Mutating a nanobody against a Brevibacillus ABM domain protein

The starting design is a 115-residue nanobody that sits across helices and strands of its target, an ABM domain-containing protein from Brevibacillus. All structures and outcomes here are computed predictions, and none has been confirmed by experiment.

Target: MFVKVYKYRIKPDREQEYLEIQKAAESIYERFVDKQSVHLKSKEDDSTWMEIHWYKDEPTYDQAVQLINEQEELQQLYREFMDILVSEENVLEENYLQVLRFVRFIHRE

Starting design: QVQLQESGGGLVQAGGSLRLSCAVSGIKSISSKNYWYRQAPGKQRELVAIIKRDGSTNYADSAKGRFTISRDNTKNTVYLQMDNLKPEDTAVYYCNAVIIDMLYWGQGTQVTVSS

Modelled complex:
Amino acid sequence: MFVKVYKYRIKPDREQEYLEIQKAAESIYERFVDKQSVHLKSKEDDSTWMEIHWYKDEPTYDQAVQLINEQEELQQLYREFMDILVSEENVLEENYLQVLRFVRFIHRE
Amino acid sequence: QVQLQESGGGLVQAGGSLRLSCAVSGIKSISSKNYWYRQAPGKQRELVAIIKRDGSTNYADSAKGRFTISRDNTKNTVYLQMDNLKPEDTAVYYCNAVIIDMLYWGQGTQVTVSS
Repeated sequence: MFVKVYKYRIKPDREQEYLEIQKAAESIYERFVDKQSVHLKSKEDDSTWMEIHWYKDEPTYDQAVQLINEQEELQQLYREFMDILVSEENVLEENYLQVLRFVRFIHRE
Repeated sequence: QVQLQESGGGLVQAGGSLRLSCAVSGIKSISSKNYWYRQAPGKQRELVAIIKRDGSTNYADSAKGRFTISRDNTKNTVYLQMDNLKPEDTAVYYCNAVIIDMLYWGQGTQVTVSS
């Protein structure tokens, strides 16, 4: 799997708005793009967040980029997201290949 | 605010060379994918070259062997070296980049190749 990791800081008191933006964006993506994602809030810094997105392959990620550029609603959500960042310049973005994955349900032991 | 600015265009004689630059400002994240496109008057915009963050490249048939795309991550800048230019290479050249899931376009730079 092709994996995108994002890390950034959001403005104070904008967490609820951040969550609404992310939920709205994901509800659009899920109709068109096959991916999984998680959003993580740092326990050490209340402003710091991480996103991890799993795509089948890199062409599937390229499809997601194309979708945002064809959809005015996604473009608007993207602008709103950029507005809540502490600094647009300081968004970390990294690409990974998933090598190993373990999936366990601890209550099934 | 993220901005892409092309430079290095101009008038050149057939057989000559030009180096186009595309500088990215307003963000520290480097592009995951960069493109050069061109559009001649009355024609559709066409892809010229692609470079990915991992350094892999792709070229349109019309550019292979004559054009080289490259990037300098320390300057957040992408280049198109164009050699052995022909009159049919005359066009406005645009840089395009994917940065944090968004496509950005530059304003374009004119390349004119005289015979």

Numbering runs sequentially along each chain, without an antibody scheme. In the binder's CDR3 loop, V98, I100, M102 and L103 cover a patch formed by target Y6, V65, I68, N69, Y78 and V91, while binder D101 and Y104 hydrogen-bond to target tyrosines. CDR1 and CDR2 reach the target backbone at E89, V91 and E93, and their K33, K52 and R53 form salt bridges with target D62, E58 and E93, respectively. Each candidate carries mutations in the binder and is compared with the parent sequence, the best design so far.

1. Problem: S29 in CDR1 hydrogen-bonds to the backbone of target V91. What is the predicted binding outcome of S29V? Solution: A large reduction, so the parent sequence stays. The candidate cannot be placed reliably on the target. Valine's branching close to the backbone may fit poorly here, but no contacts are available to confirm this.

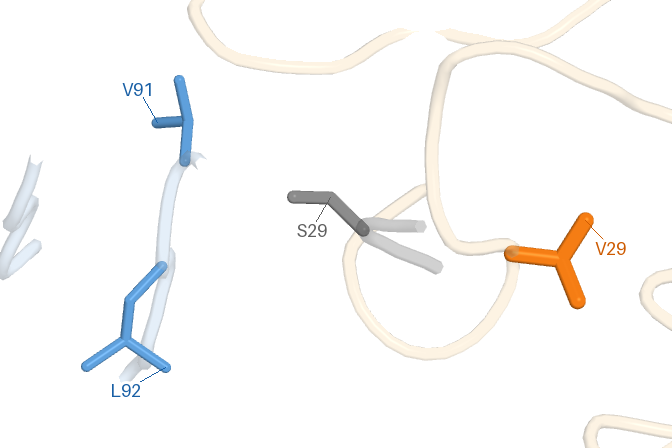
S29V is laid onto the parent's pose, with the old side chain gray, the new one orange, and target V91 and L92 blue. Here and below, any dashes link polar atoms that lie close in one sampled model; the text counts only contacts that most of the models share.

2. Problem: In CDR3, M102 rests against target I68 and Y78, and L103 against target V65 and N69. Is predicted binding with M102Y and L103N tighter, looser or the same? Solution: Looser, and both are dropped. No dependable binding arrangement emerges. Making two hydrophobic residues more polar may weaken their fit to this patch, though neither mutation can be blamed alone.

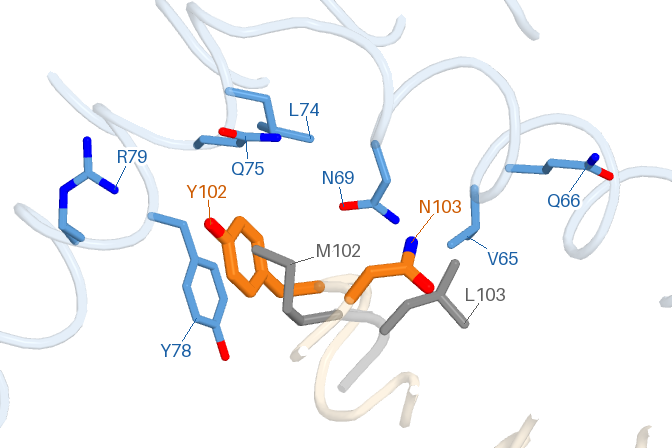
M102Y and L103N are shown with target V65, N69, Q75 and Y78.

3. Problem: Does S29G, which removes the hydroxyl bonded to target V91, make a weaker predicted binder? Solution: Not weaker, just about equivalent, and serine stays. Glycine only grazes target E89 and V91, while binder I100 gains a backbone hydrogen bond to target E93. The serine's bond appears dispensable, suggesting that valine's trouble lies in its shape.

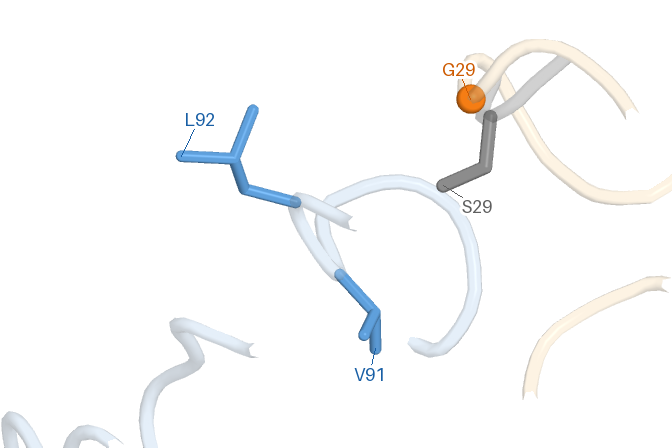
S29G is shown beside target V91 and L92.

4. Problem: In CDR3, I99 hardly reaches target Y78, and L103 lies against target V65 and N69. Is the candidate with I99R and L103Y predicted to be the better binder? Solution: Yes, and it becomes the parent sequence. R99 hydrogen-bonds to the backbone of target E88 and, through its own backbone, to target Y78. Y103 keeps leucine's contacts, adds target Q66 and makes a backbone hydrogen bond to target N69. Elsewhere, binder K33 gains a salt bridge to target E58 as binder R53 loses its bridge to target E93. Arginine plausibly suits the acidic surroundings and tyrosine covers more helix, but their contributions cannot be separated.

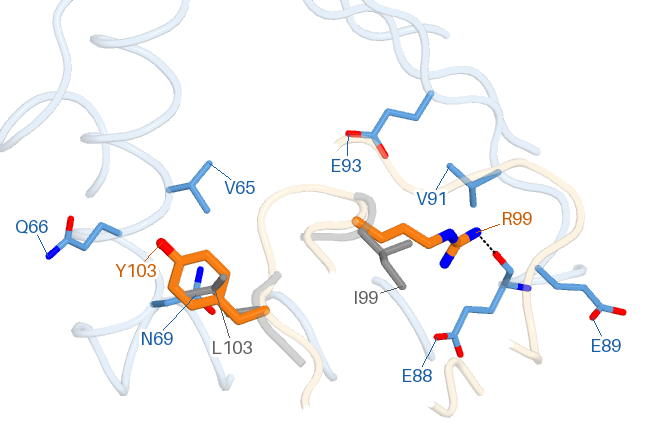
I99R and L103Y appear with target V65, Q66, N69, E88 and E93.

5. Problem: I100 nestles among target Y6, Y78, M82 and V91, and M102 leans on target Y78. What is the expected binding outcome of I100H with M102L? Solution: A large reduction, and neither is kept. The modelled placement is unreliable. A polar histidine may be unwelcome among these largely hydrophobic neighbours, although the branched leucine could also contribute.

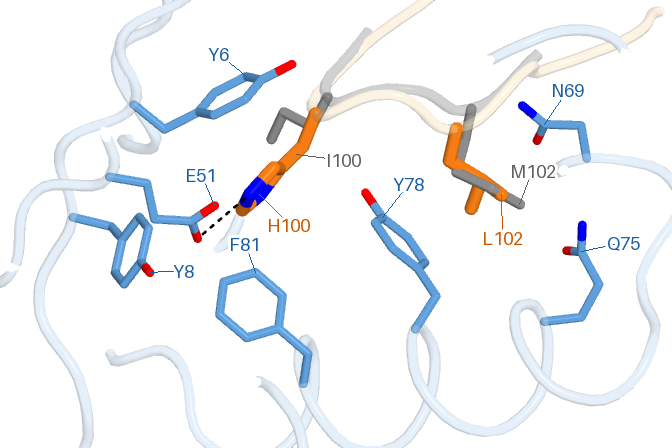
I100H and M102L appear with target Y6, Q75, Y78 and F81.

6. Problem: G26 in CDR1 just brushes target E89. What is the verdict on G26N: tighter, looser or the same predicted binding? Solution: About the same, so glycine remains. Asparagine also only brushes target E89, which suggests a position at the fringe of the interface.

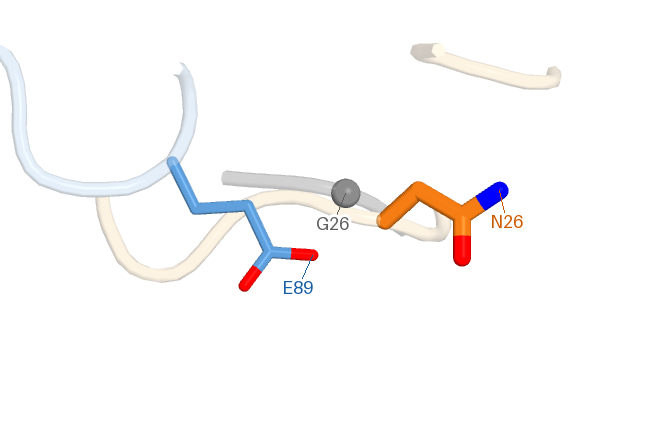
G26N is shown near target E89.

7. Problem: In CDR1, S29 now scarcely meets target V91, while K33 forms salt bridges with target E58 and D62. Do S29Q and K33R weaken predicted binding? Solution: They strengthen it, in fact, and both carry forward. Q29 lies along target L92 and E93 and hydrogen-bonds to the latter's backbone. R33 keeps both bridges and adds packing against target E58 and Y61, while binder R53 regains its bridge to target E93. Longer reach at both positions may explain the shared gain.

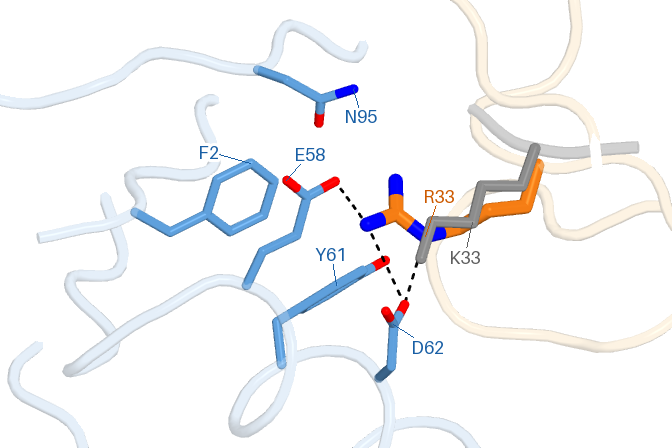
K33R is shown with target E58, Y61 and D62.

8. Problem: R99 hydrogen-bonds to target Y78 and to the target backbone at E88, E89 and V91. Is the R99K candidate predicted to bind better? Solution: No, it is predicted comparable, and arginine stays. Lysine retains only the bonds to target Y78 and E88. A long, positive side chain may matter more than arginine's extra bonds.

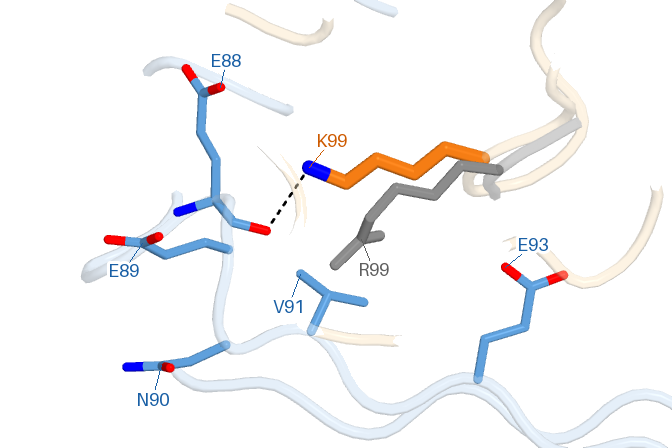
R99K is shown with target E88, E89, V91 and E93.

9. Problem: S32 in CDR1 hydrogen-bonds to target N95, and D101 in CDR3 to target Y6 and Y61, close to the like charge of target E93. What is the computed binding outcome of S32K with D101H? Solution: A large reduction, leaving the parent sequence unchanged. The binder shifts, K32 finds no lasting partner, and H101 settles against target Y6, E51, H53 and Y78, hydrogen-bonding to that glutamate. Losing the aspartate's bonds to the tyrosines is a plausible cause, though the lysine may share the blame.

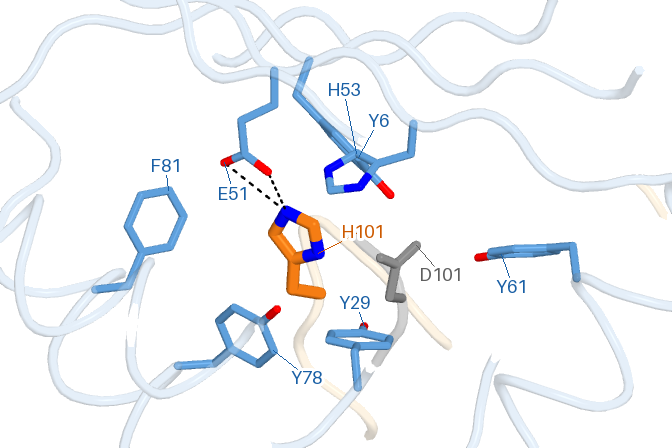
D101H appears among target Y6, E51, H53, Y61 and Y78.

10. Problem: I100 presses against target Y6, Y78 and V91, with its backbone bonded to target E93. Does I100M give tighter, looser or the same modelled binding? Solution: Tighter, and methionine joins the parent sequence. It preserves those contacts and also reaches target M82. Its flexible, unbranched chain probably fills the hydrophobic pocket better, outweighing losses elsewhere such as binder R53's salt bridge to target E93.

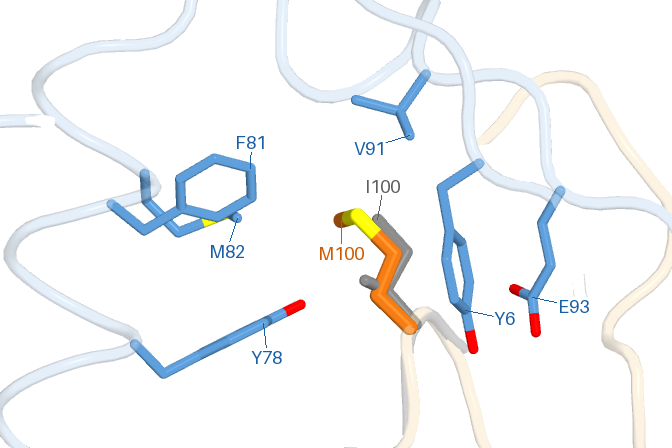
I100M appears among target Y6, Y78, M82 and V91.

11. Problem: K52 in CDR2 pairs with target E58, and D101 now hydrogen-bonds to target Y6, Y29 and Y61. Would K52Y with D101I be expected to weaken binding? Solution: Yes, greatly, and both are discarded. Y52 makes only glancing contact with target E58. I101 rests on target Y61, A64, V65 and I68, but its side chain cannot accept hydrogen bonds. The added packing apparently fails to repay the lost polar interactions.

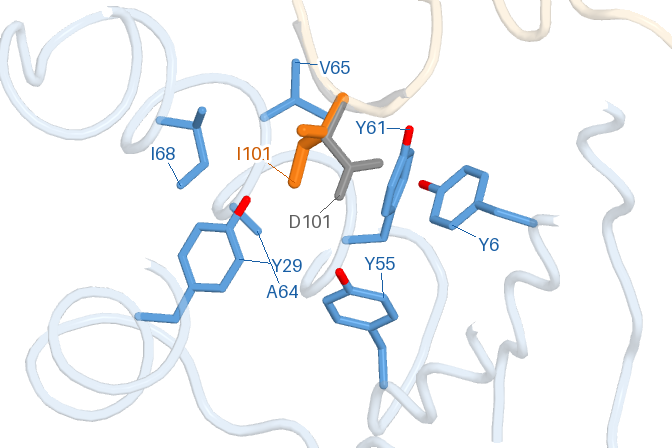
D101I is shown with target Y6, Y29, Y61, V65 and I68.

12. Problem: D101 bonds to the same target tyrosines, and M102 lies against target Q75 and Y78. Is the candidate with D101H and M102F predicted to be the better binder? Solution: No, it is predicted far worse and is set aside. H101 hydrogen-bonds to target E51 and Y78 instead. F102 contacts target Y78 and M82, while binder M100 loses touch with the latter. Removing the aspartate again looks costly, and phenylalanine may also disturb the neighbouring pocket.

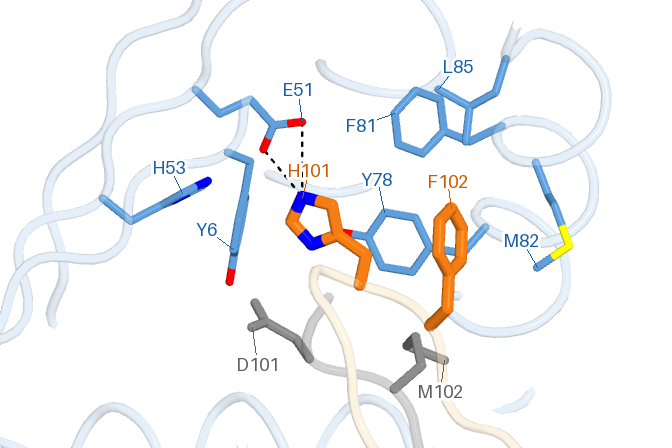
D101H and M102F are shown with target Y6, E51, H53, Y78 and M82.

13. Problem: R33 forms salt bridges with target E58 and D62, and R53 in CDR2 hydrogen-bonds to the backbone of target E93. What is the predicted binding outcome of R33Y with R53I? Solution: A large reduction, so both arginines stay. Y33 still touches both acids, hydrogen-bonding to target E58, but the bridges vanish. I53 lies against target F2 and N95, and binder S32 loses its bonds to target K4 and N95. Stripping positive charge from opposite an acidic surface is the likely cost.

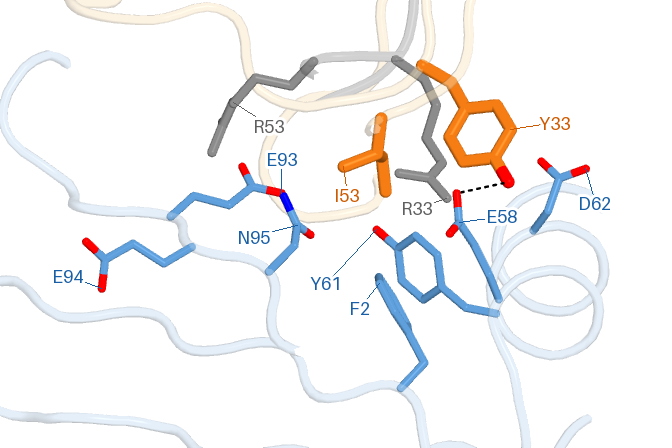
R33Y and R53I appear with target F2, E58, D62, E93 and N95.

14. Problem: V98 in CDR3 only skims target Y61 and V65. What is the verdict on V98L: tighter, looser or the same computed binding? Solution: About the same, and valine is retained. Leucine makes fuller contact with target V65, but losses elsewhere, including binder S32's bond to target K4, may offset that.

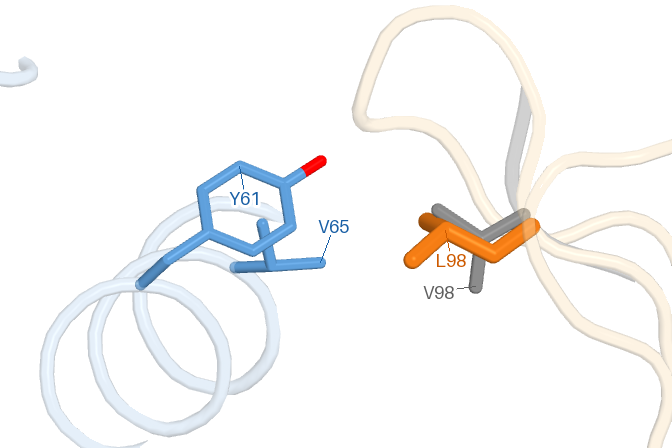
V98L is shown beside target Y61 and V65.

15. Problem: In CDR1, G26 lightly touches target E89, and S31 has no consistent partner. Do G26H and S31P make a weaker predicted binder? Solution: A stronger one, in fact, which becomes the parent sequence. H26 merely grazes target E88 and E89, and P31 makes no stable contact, so their own contacts do not explain the gain. The effect may be indirect: proline could stiffen the loop, and target E88 now forms a salt bridge with binder R99 and touches binder M100.

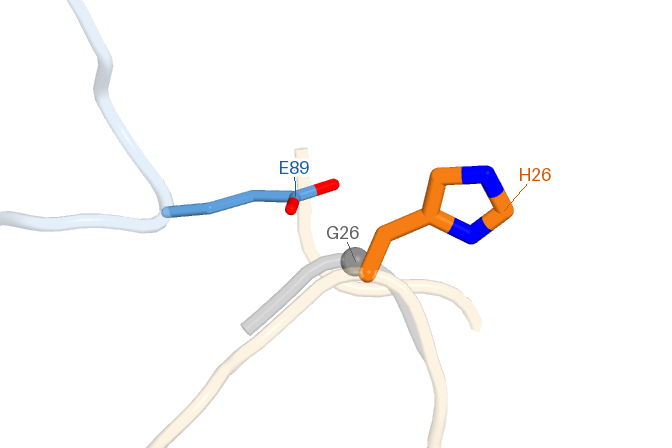
G26H is shown near target E89.

16. Problem: Q29 rests on target L92 and bonds to the backbone of target E93, while R99 forms salt bridges with target E88 and E93. Is the candidate with Q29D and R99F predicted to bind better? Solution: No, it is predicted worse and is not kept. D29 hardly engages the target, and F99 lies against target V91 and E93 without arginine's polar bonds. Adding a negative charge and removing a positive one probably suits this glutamate-rich stretch poorly.

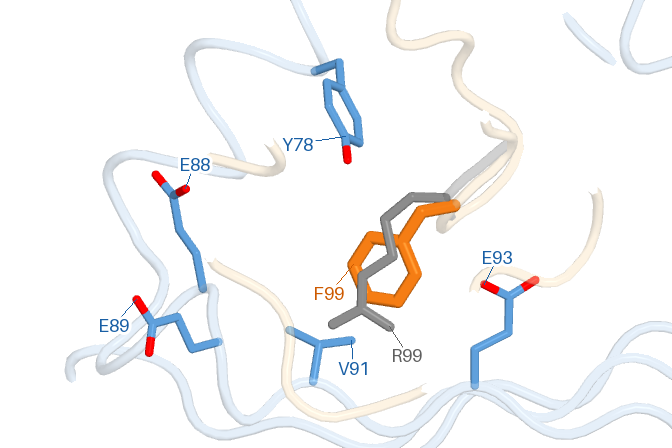
R99F appears with target E88, E89, V91 and E93.

17. Problem: R33 pairs with target E58 and D62 and leans on target Y61, while D101 bonds to target Y6, Y29 and Y61. What is the expected binding outcome of R33K with D101Y? Solution: A large reduction, and the parent sequence stands. K33 keeps both salt bridges. Y101 contacts target Y6 and I68 and hydrogen-bonds to target H53, but the aspartate's bonds to the tyrosines are gone. Since earlier parents tolerate K33, D101Y is the likelier cause, though it is not tested alone.

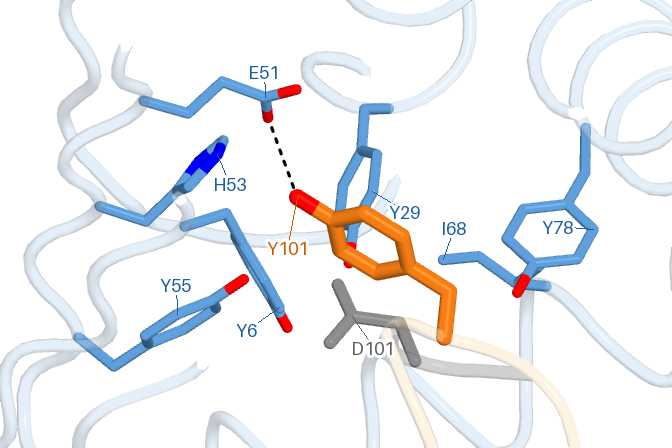
D101Y appears among target Y6, Y29, H53 and I68.

The best design overall comes from candidate 15 and is predicted to bind far better than the start. It carries G26H, S29Q, S31P, K33R, I99R, I100M and L103Y.

Final design: QVQLQESGGGLVQAGGSLRLSCAVSHIKQIPSRNYWYRQAPGKQRELVAIIKRDGSTNYADSAKGRFTISRDNTKNTVYLQMDNLKPEDTAVYYCNAVRMDMYYWGQGTQVTVSS

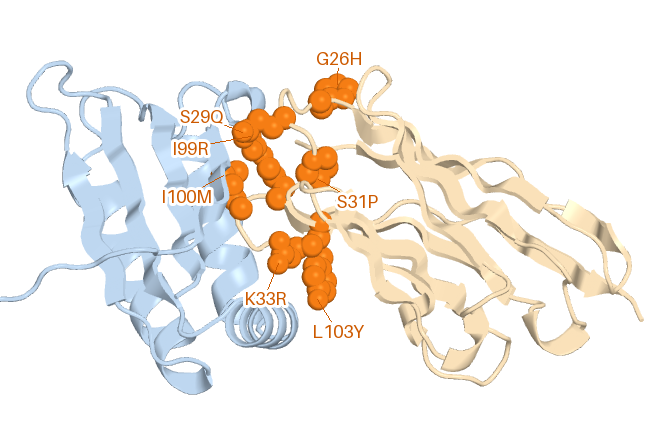
The whole final complex is shown with the target pale blue, the binder pale orange, and side chains that differ from the start as orange spheres.

The predictions favor a binder whose CDR3 combines hydrophobic packing with a small polar anchor. Methionine at position 100, the only mutation to help when tested alone, suits the pocket around target Y6, Y78 and V91. Aspartate at 101 bonds to target Y6, Y29 and Y61, and despite the nearby charge of target E93, every candidate replacing it fares far worse, although each also carries another mutation. Binder M102, Y103 and Y104 cover the helical surface around target V65, N69 and Y78.

Around that core, the predictions favor positive side chains: at binder positions 33 and 52 facing target E58 and D62, at 53 near target E93, and at 99, where lysine does about as well as arginine, near target E88. Glutamine at binder position 29 reaches the target's strand backbone, and binder H26 with P31 seems to help indirectly. The predictions argue against valine at binder position 29 and, on the evidence of paired mutations, against histidine at 100, rings or hydrophobic side chains at 101, and changes that make the binder less positive opposite the target's acidic patches.